# Reviewing mutations in a minibinder against the kinase Rio1

The site on Rio1, a serine/threonine protein kinase from Thermoplasma acidophilum, posed a problem of mixed chemistry. Its strands carried aromatic and aliphatic side chains that a partner could shield from water, alongside backbone groups and polar loops that would need hydrogen bonds if covered.

Target sequence: MVFRAVSGKKFVAVKIFKMSTLKFMSIRKYIEGDQRFSKIRIDRNDIVPVWVRKEYTNLMALENAHVPAPKPIGFFKNILVMSYIGTKSGPAPQLKDVEIDEGIYDQVIDGMRRMYANRIVHADLSEYNMLFHRKVYFIDLAQAVDMDHPMAAEFLERDIVNVSNFFQKHGIETDPDKIREYIKKK

Starting binder, 84 residues: MTKKKFKKFKKELKKENPDPAYLNILEDLENLFGIEDPIDASDIGKDGKPTEKWYKKLKVLTLMSLFENGWKDIKLKTYQIEPL

Co-folded model of the target and the binder:
């Protein structure tokens, strides 16, 4: 769940992490293989702070890679505080609700290329996890993994296919091979 | 956050002479150091919506994060929490 904290013209986003049995089972694979968190116990009682720190760490990695994303500010227990993307009237729309053009497509594959160059895989990339506010922002980074993760290649391929399918539906001439070649290009 | 830094944060917020509900939240948080989830279902109303107490807890936790990360002018009176 995400909230906005407002002080005058200043805004921050506040994300609250809640754990359920089904969510615990689904997120273990993203943590268990991630060497950055390899010494952490993975059980229901302790995983929420780990999950919060994972998103914070991934947001820092995106900032260092110059990939547009919320700026991480801080975290405490089950909350993450980060920069707000949107206006006074409301949050920025997801790409699923935005008119798609070649400029947006170029920004998405450039962000994916920068992540790859910095050994980052989003692992849940889709039109739901990208916002548009004058430019494309990548969000929902808690599942994102380092390329040393044993499933990183599988996760990257899934991201490429999802992105290809979305832009194809919106009239962009692309396919998974084209995107993969661009992302891995030096 | 250390207990020392939390006590400094608590002292700063008390200068505003805040609503007793905030004082109770600060006391509860101090006693709950080491718990997993400071925002829980007991603060949700019968209609399934967050209560006033829930929003006050979230505000305090948000201000704690900002304070710990060097933000200045952290005040209960100037910040409002809004759902997205």
């Amino acid at each position: 769940m995400v909230f906005r904290a407002v002080s005058g013209k200043k805004f921050v986003a506040v994300k609250i992490f809640k754990m359920s049995t089904l969510k615990f089972m689904s997120i273990r694979k993203y943590i268990e293989g991630d060497q950055r968190f390899s010494k952490i116990r993975i059980d229901r009682n302790d995983i929420v702070p780990v999950w919060v720190r994972k998103e914070y760490t991934n947001l820092m990695a995106l900032e260092n890679a110059h990939v547009p994303a919320p700026k991480p500010i801080g975290f405490f227990k089950n909350i993450l505080v980060m920069s707000y993307i949107g206006t006074k009237s409301g949050p920025a729309p997801q790409l699923k609700d935005v008119e798609i053009d070649e400029g947006i497509y170029d920004q998405v594959i450039d962000g994916m290329r920068r992540m790859y160059a910095n050994r980052i895989v989003h692992a849940d990339l889709s039109e739901y996890n990208m916002l548009f506010h004058r430019k494309v922002y990548f969000i929902d980074l808690a599942q994102a993994v380092d390329m040393d993760h044993p499933m990183a290649a599988e996760f990257l391929e899934r991201d490429i296919v999802n992105v290809s399918n979305f832009f194809q539906k919106h009239g962009i001439e692309t396919d998974p091979d084209k995107i993969r070649e661009y992302i891995k290009k030096k | 956050m250390t207990k020392k830094k939390f006590k400094k944060f608590k002292k700063e917020l008390k200068k505003e002479n805040p609503d007793p509900a905030y004082l109770n939240i600060l006391e509860d948080l101090e006693n709950l150091f080491g718990i997993e989830d400071p925002i829980d279902a007991s603060d949700i109303g019968k209609d399934g919506k967050p209560t006033e107490k829930w929003y006050k807890k979230l505000k305090v936790l948000t201000l704690m994060s900002l304070f710990e990360n060097g933000w200045k002018d952290i005040k209960l009176k100037t910040y409002q929490i809004e759902p997205l």

All structures and outcomes here were predicted by computer, and none was checked experimentally. Each variant was built on and compared with the reference, the best design up to that point.

## Variant 1: S65I, T78D and Q80K

Binder S65, in helix 3, touched target V81, while T78 and Q80 made backbone hydrogen bonds to target S7 and V6. With these mutations, predicted binding improved greatly, and all three were kept.

I65 reached target G74, F75, F76, I79 and V81, while D78 and K80 preserved the backbone bonds. Replacing a small hydroxyl side chain with a branched hydrocarbon plausibly suited this nonpolar patch, although no variant isolated its contribution.

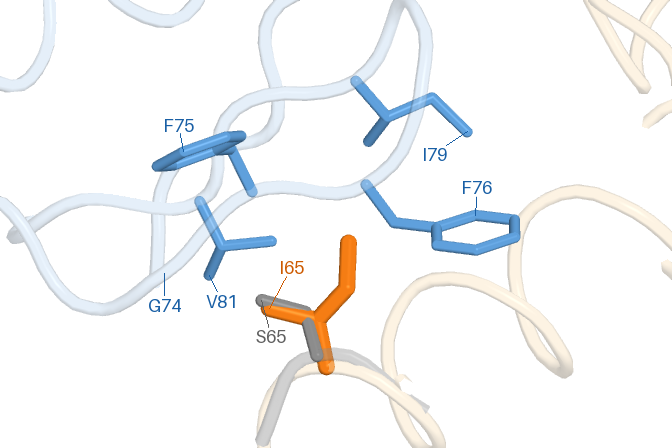
S65I with target G74, F75, F76, I79 and V81, showing the old side chain in gray, the new in orange and the target residues in blue. Each close-up shows one of several predicted models, with close polar atoms joined by dashes; the discussion ignores those that don't recur across predictions.

## Variant 2: W54I, L61Y and E82T

Binder W54 lay against target F3 and I16, and L61 against target F76 and I79. E82 touched target V6 and held target R4 through a backbone bond and a salt bridge. When these mutations entered the reference, modelled binding was greatly weakened, and they were dropped.

I54 lost target F3, Y61 only grazed target I79, and T82 retained just the backbone bond. Lost nonpolar contact and lost charge pairing could both have contributed.

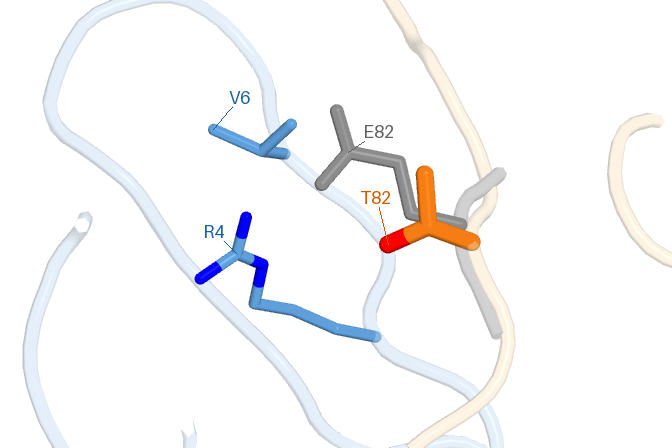
E82T with target R4 and V6.

## Variant 3: Y79L

Binder Y79, in the loop before the strand, rested on target S7. The variant was predicted to bind less avidly than the reference, though with some doubt, and was set aside.

L79 met target A5 instead. Binder D78 lost its backbone bond to target S7 and E82 left target V6, suggesting a small disturbance around the strand.

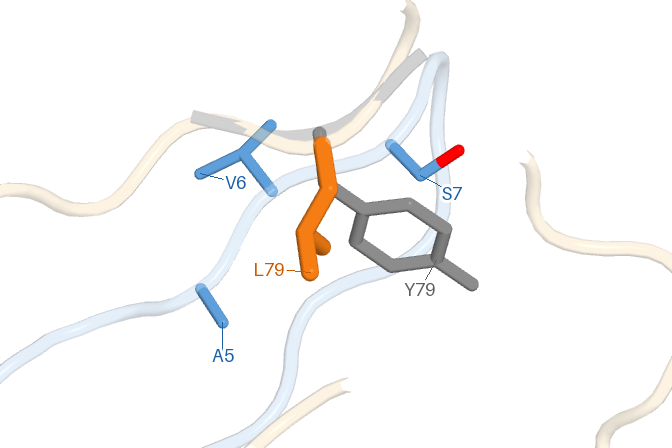
Y79L with target A5, V6 and S7.

## Variant 4: W54F

Binder W54, in helix 3, covered target F3 and I16. With phenylalanine there, computed binding improved slightly, and the mutation was carried forward.

F54 touched the same residues, so the smaller ring was apparently enough for this hydrophobic surface.

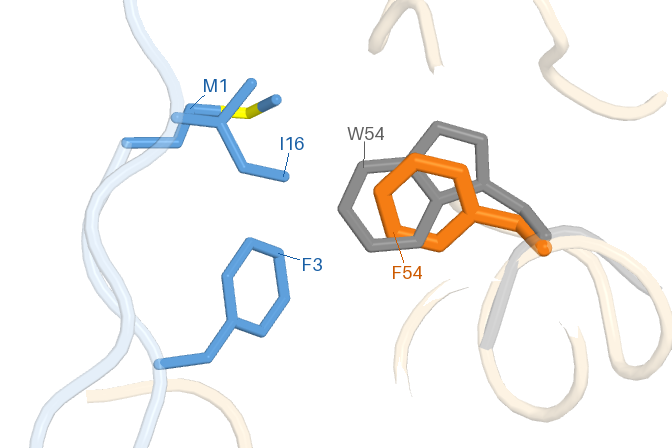
W54F with target M1, F3 and I16.

## Variant 5: G34D

Binder G34, in a loop, made a backbone hydrogen bond to target K77. Introducing aspartate left predicted binding essentially unchanged, and glycine stayed.

D34 found no lasting partner, but binder F33 and I35 gained backbone bonds to target K77, perhaps compensating.

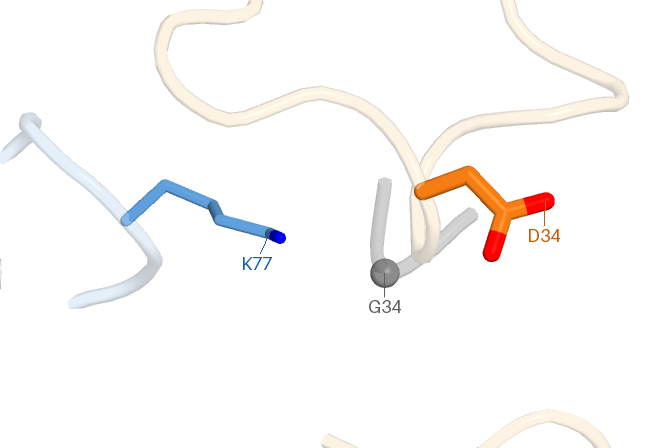
G34D with target K77.

## Variant 6: Y79L

In the reference now carrying F54, binder Y79 still touched target S7. The leucine variant was expected to bind about equally well and was not adopted.

L79 again shifted to target A5, and D78 lost its bond to target S7. Gains elsewhere, including a salt bridge from binder D73 to target K10, may have offset the losses.

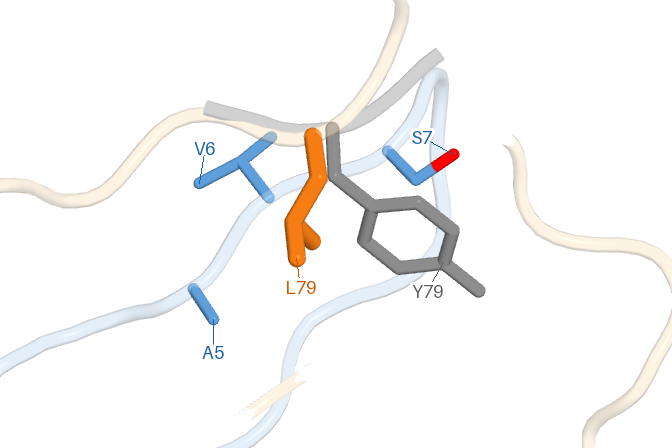
Y79L beside target A5, V6 and S7.

## Variant 7: L32N

Binder L32, in helix 2, had no consistent contact with the target. On changing it to asparagine, predicted binding improved slightly, and N32 joined the reference.

The polar replacement made no stable contact either, so the contacts did not explain the gain.

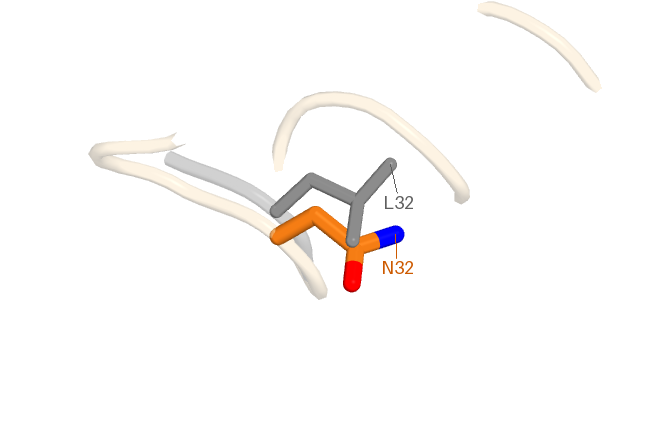
L32N, with no target residue near enough to be drawn.

## Variant 8: G34D

In this reference, binder G34 only brushed target K77. When aspartate was introduced, modelled binding weakened, and the mutation was rejected.

D34 likewise only brushed that lysine, forming no salt bridge. Farther away, binder D78 and Y79 lost target S7, and L84 lost its packing against target V2. In neither test did the added charge find a firm partner, but why it was costly only here remained unclear.

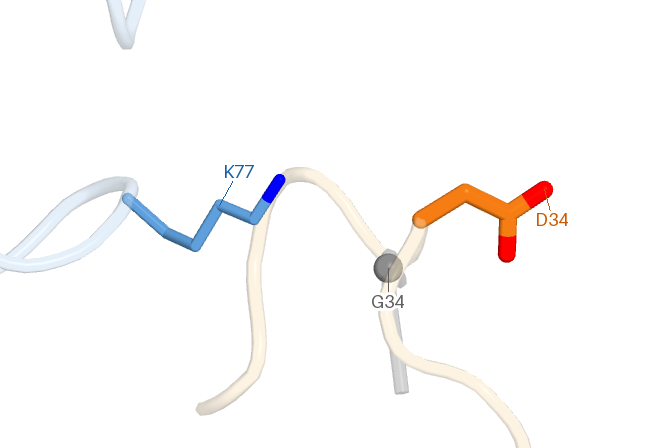
G34D beside target K77.

## Variant 9: Y79L

With N32 in place, binder Y79 again leaned on target S7. This variant was predicted to bind about as well as the reference, which was retained.

The familiar exchange of target S7 for A5 recurred, while binder F33 and E36 gained backbone bonds to target K77 and N78, possibly balancing it.

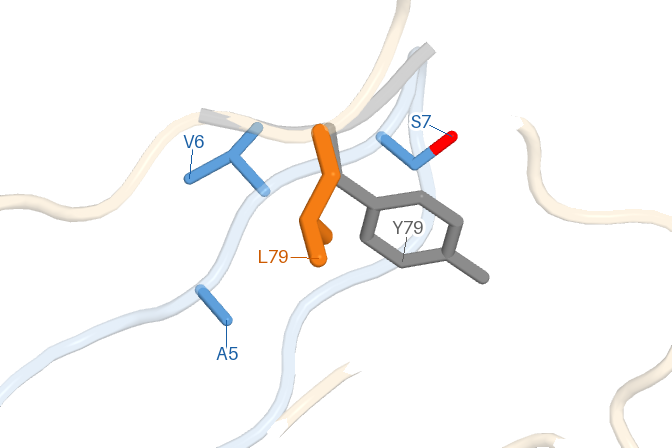
Y79L near target A5, V6 and S7.

## Variant 10: Y55Q, T62Y and E82W

In binder helix 3, Y55 touched target F3 and T62 touched target V14, while E82 on the strand paired its charge with target R4. Under these mutations, computed binding suffered greatly, and none was kept.

Q55 disengaged, and binder F54 and L58 also lost target F3. Y62 spread onto target A5 and V6, while W82 reached target F11 but gave up the salt bridge. The added aromatic bulk apparently could not repay these losses, though no single mutation could be blamed.

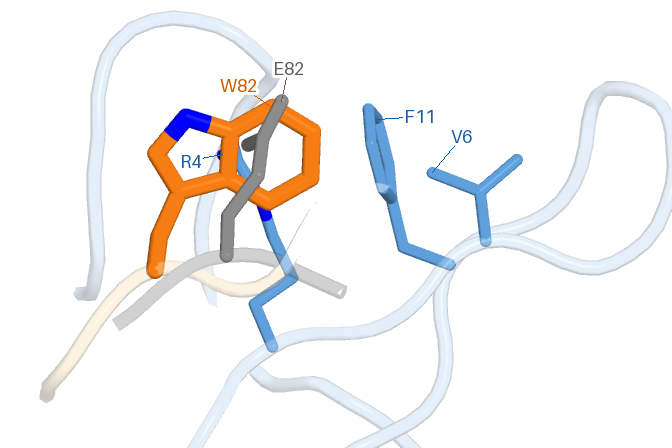
E82W with target R4, V6 and F11.

## Variant 11: I39F

Binder I39, in a loop, made only glancing contact with target I16, N78 and I79. When phenylalanine was introduced, predicted binding improved, and this became the reference.

F39 settled against target I16 and I79. The longer, flat side chain probably bridged a gap to these hydrocarbons that isoleucine could scarcely span. Nearby, binder F33 gained a backbone bond to target K77.

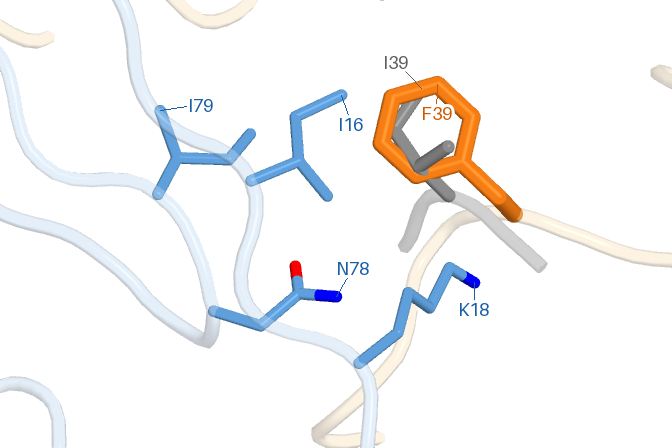
I39F with target I16, K18, N78 and I79.

## Variant 12: L84W

The binder's terminal L84 made a backbone bond to target V2 and nestled among target V2, F3, R4, Y84 and P91. The tryptophan variant was expected to bind about as well as the reference, so leucine stayed.

W84 preserved the bond and most neighbours, trading target R4 for A13. Leucine seemingly supplied enough bulk already.

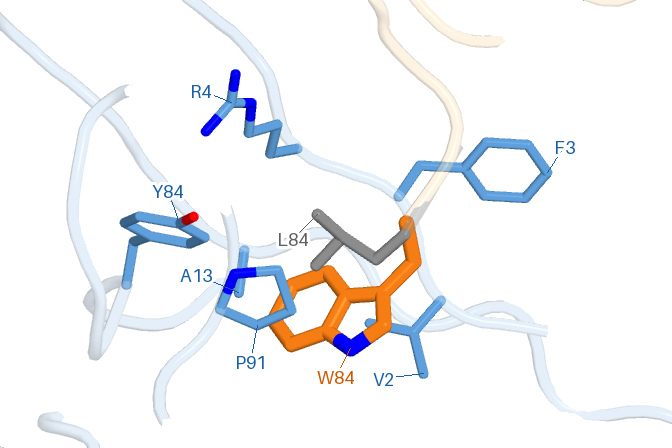
L84W with target V2, F3, R4, A13, Y84 and P91.

## Variant 13: E36S, D37N and Y79L

Among the binder's loops, E36 touched target P49, D37 formed a salt bridge to target K18 and a hydrogen bond to target N78, and Y79 touched target S7. Predicted binding was essentially unaffected by these mutations, and the reference stood.

S36 kept target P49 and added a backbone bond to target N78. N37 kept its hydrogen bond but lost the salt bridge, and L79 moved to target A5. The loop's two charges were perhaps dispensable, although opposing effects could have cancelled.

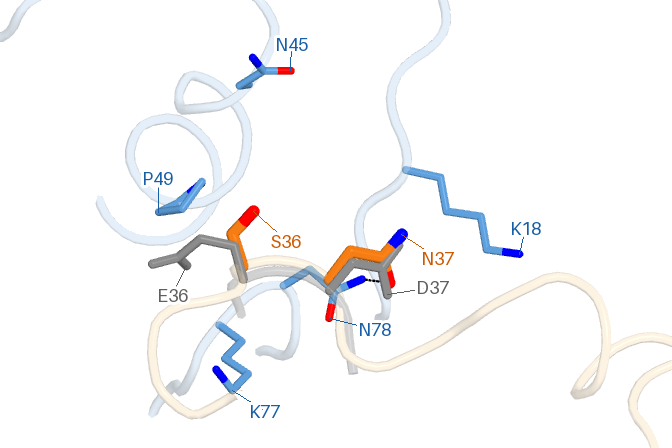
E36S and D37N with target K18, N45, P49, K77 and N78.

## Variant 14: F33W

Binder loop residue F33 lay against target F76 and bonded through its backbone to target K77. Introducing tryptophan left modelled binding essentially unchanged, and it was not kept.

W33 reproduced both interactions, suggesting that either aromatic side chain could serve.

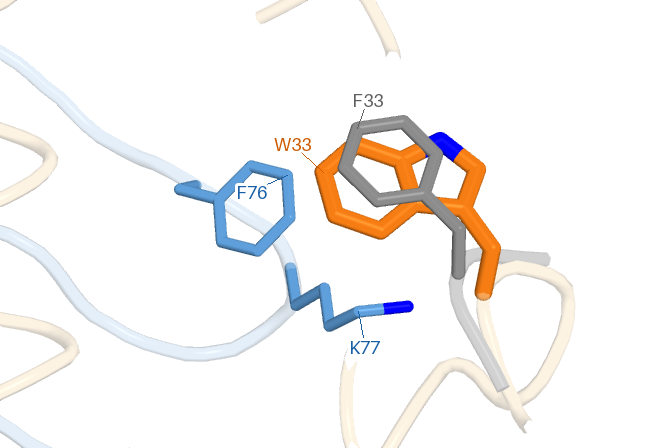
F33W with target F76 and K77.

## Variant 15: F54L

Binder F54 by now contacted target M1, F3 and I16. The leucine variant was predicted to bind about as avidly as the reference, and phenylalanine remained.

L54 touched only target F3, but binder I44 and P50 picked up target M1 and F3, respectively. Those contacts may have made up for the missing ring.

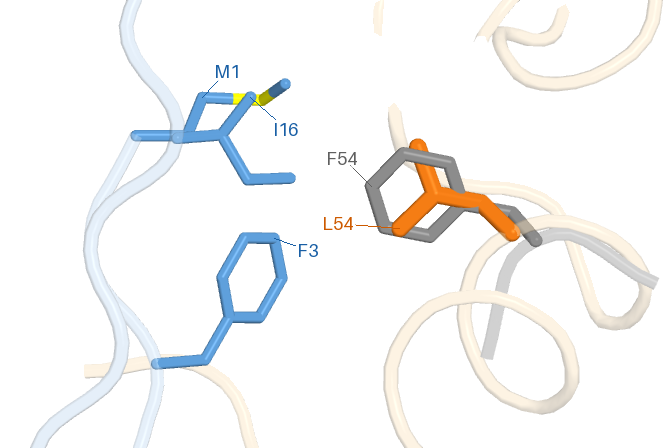
F54L with target M1, F3 and I16.

## The resulting design and what the target favored

The best design carried L32N, I39F, W54F, S65I, T78D and Q80K. It was predicted to bind far better than the start, with a confidently modelled interface.

Final sequence: MTKKKFKKFKKELKKENPDPAYLNILEDLENNFGIEDPFDASDIGKDGKPTEKFYKKLKVLTLMILFENGWKDIKLKDYKIEPL

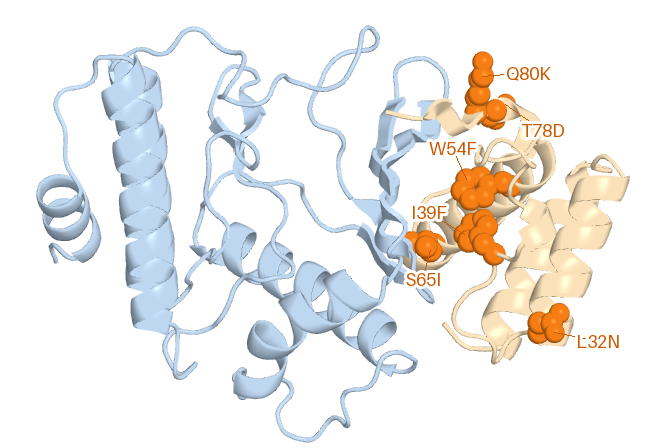
The whole final complex, with the target pale blue, the binder pale orange and side chains that differ from the start as orange spheres.

The predictions favored hydrophobic cover over the target's strands. Binder I65 and L61 occupied the patch around target F76 and I79, while F54, Y55 and L58 gathered around target F3. Phenylalanine was preferred to isoleucine at binder position 39, and phenylalanine or leucine sufficed at 54. Backbone bonds from binder positions 80, 82 and 84 paired with target V6, R4 and V2, with glutamate at 82 adding a salt bridge.

The predictions argued against combinations that removed both that salt bridge and contacts with target F3, although the two losses were never separated. Aspartate at binder position 34 and leucine at 79 were neutral at best, and enlarging 33 or 84 to tryptophan brought no predicted benefit.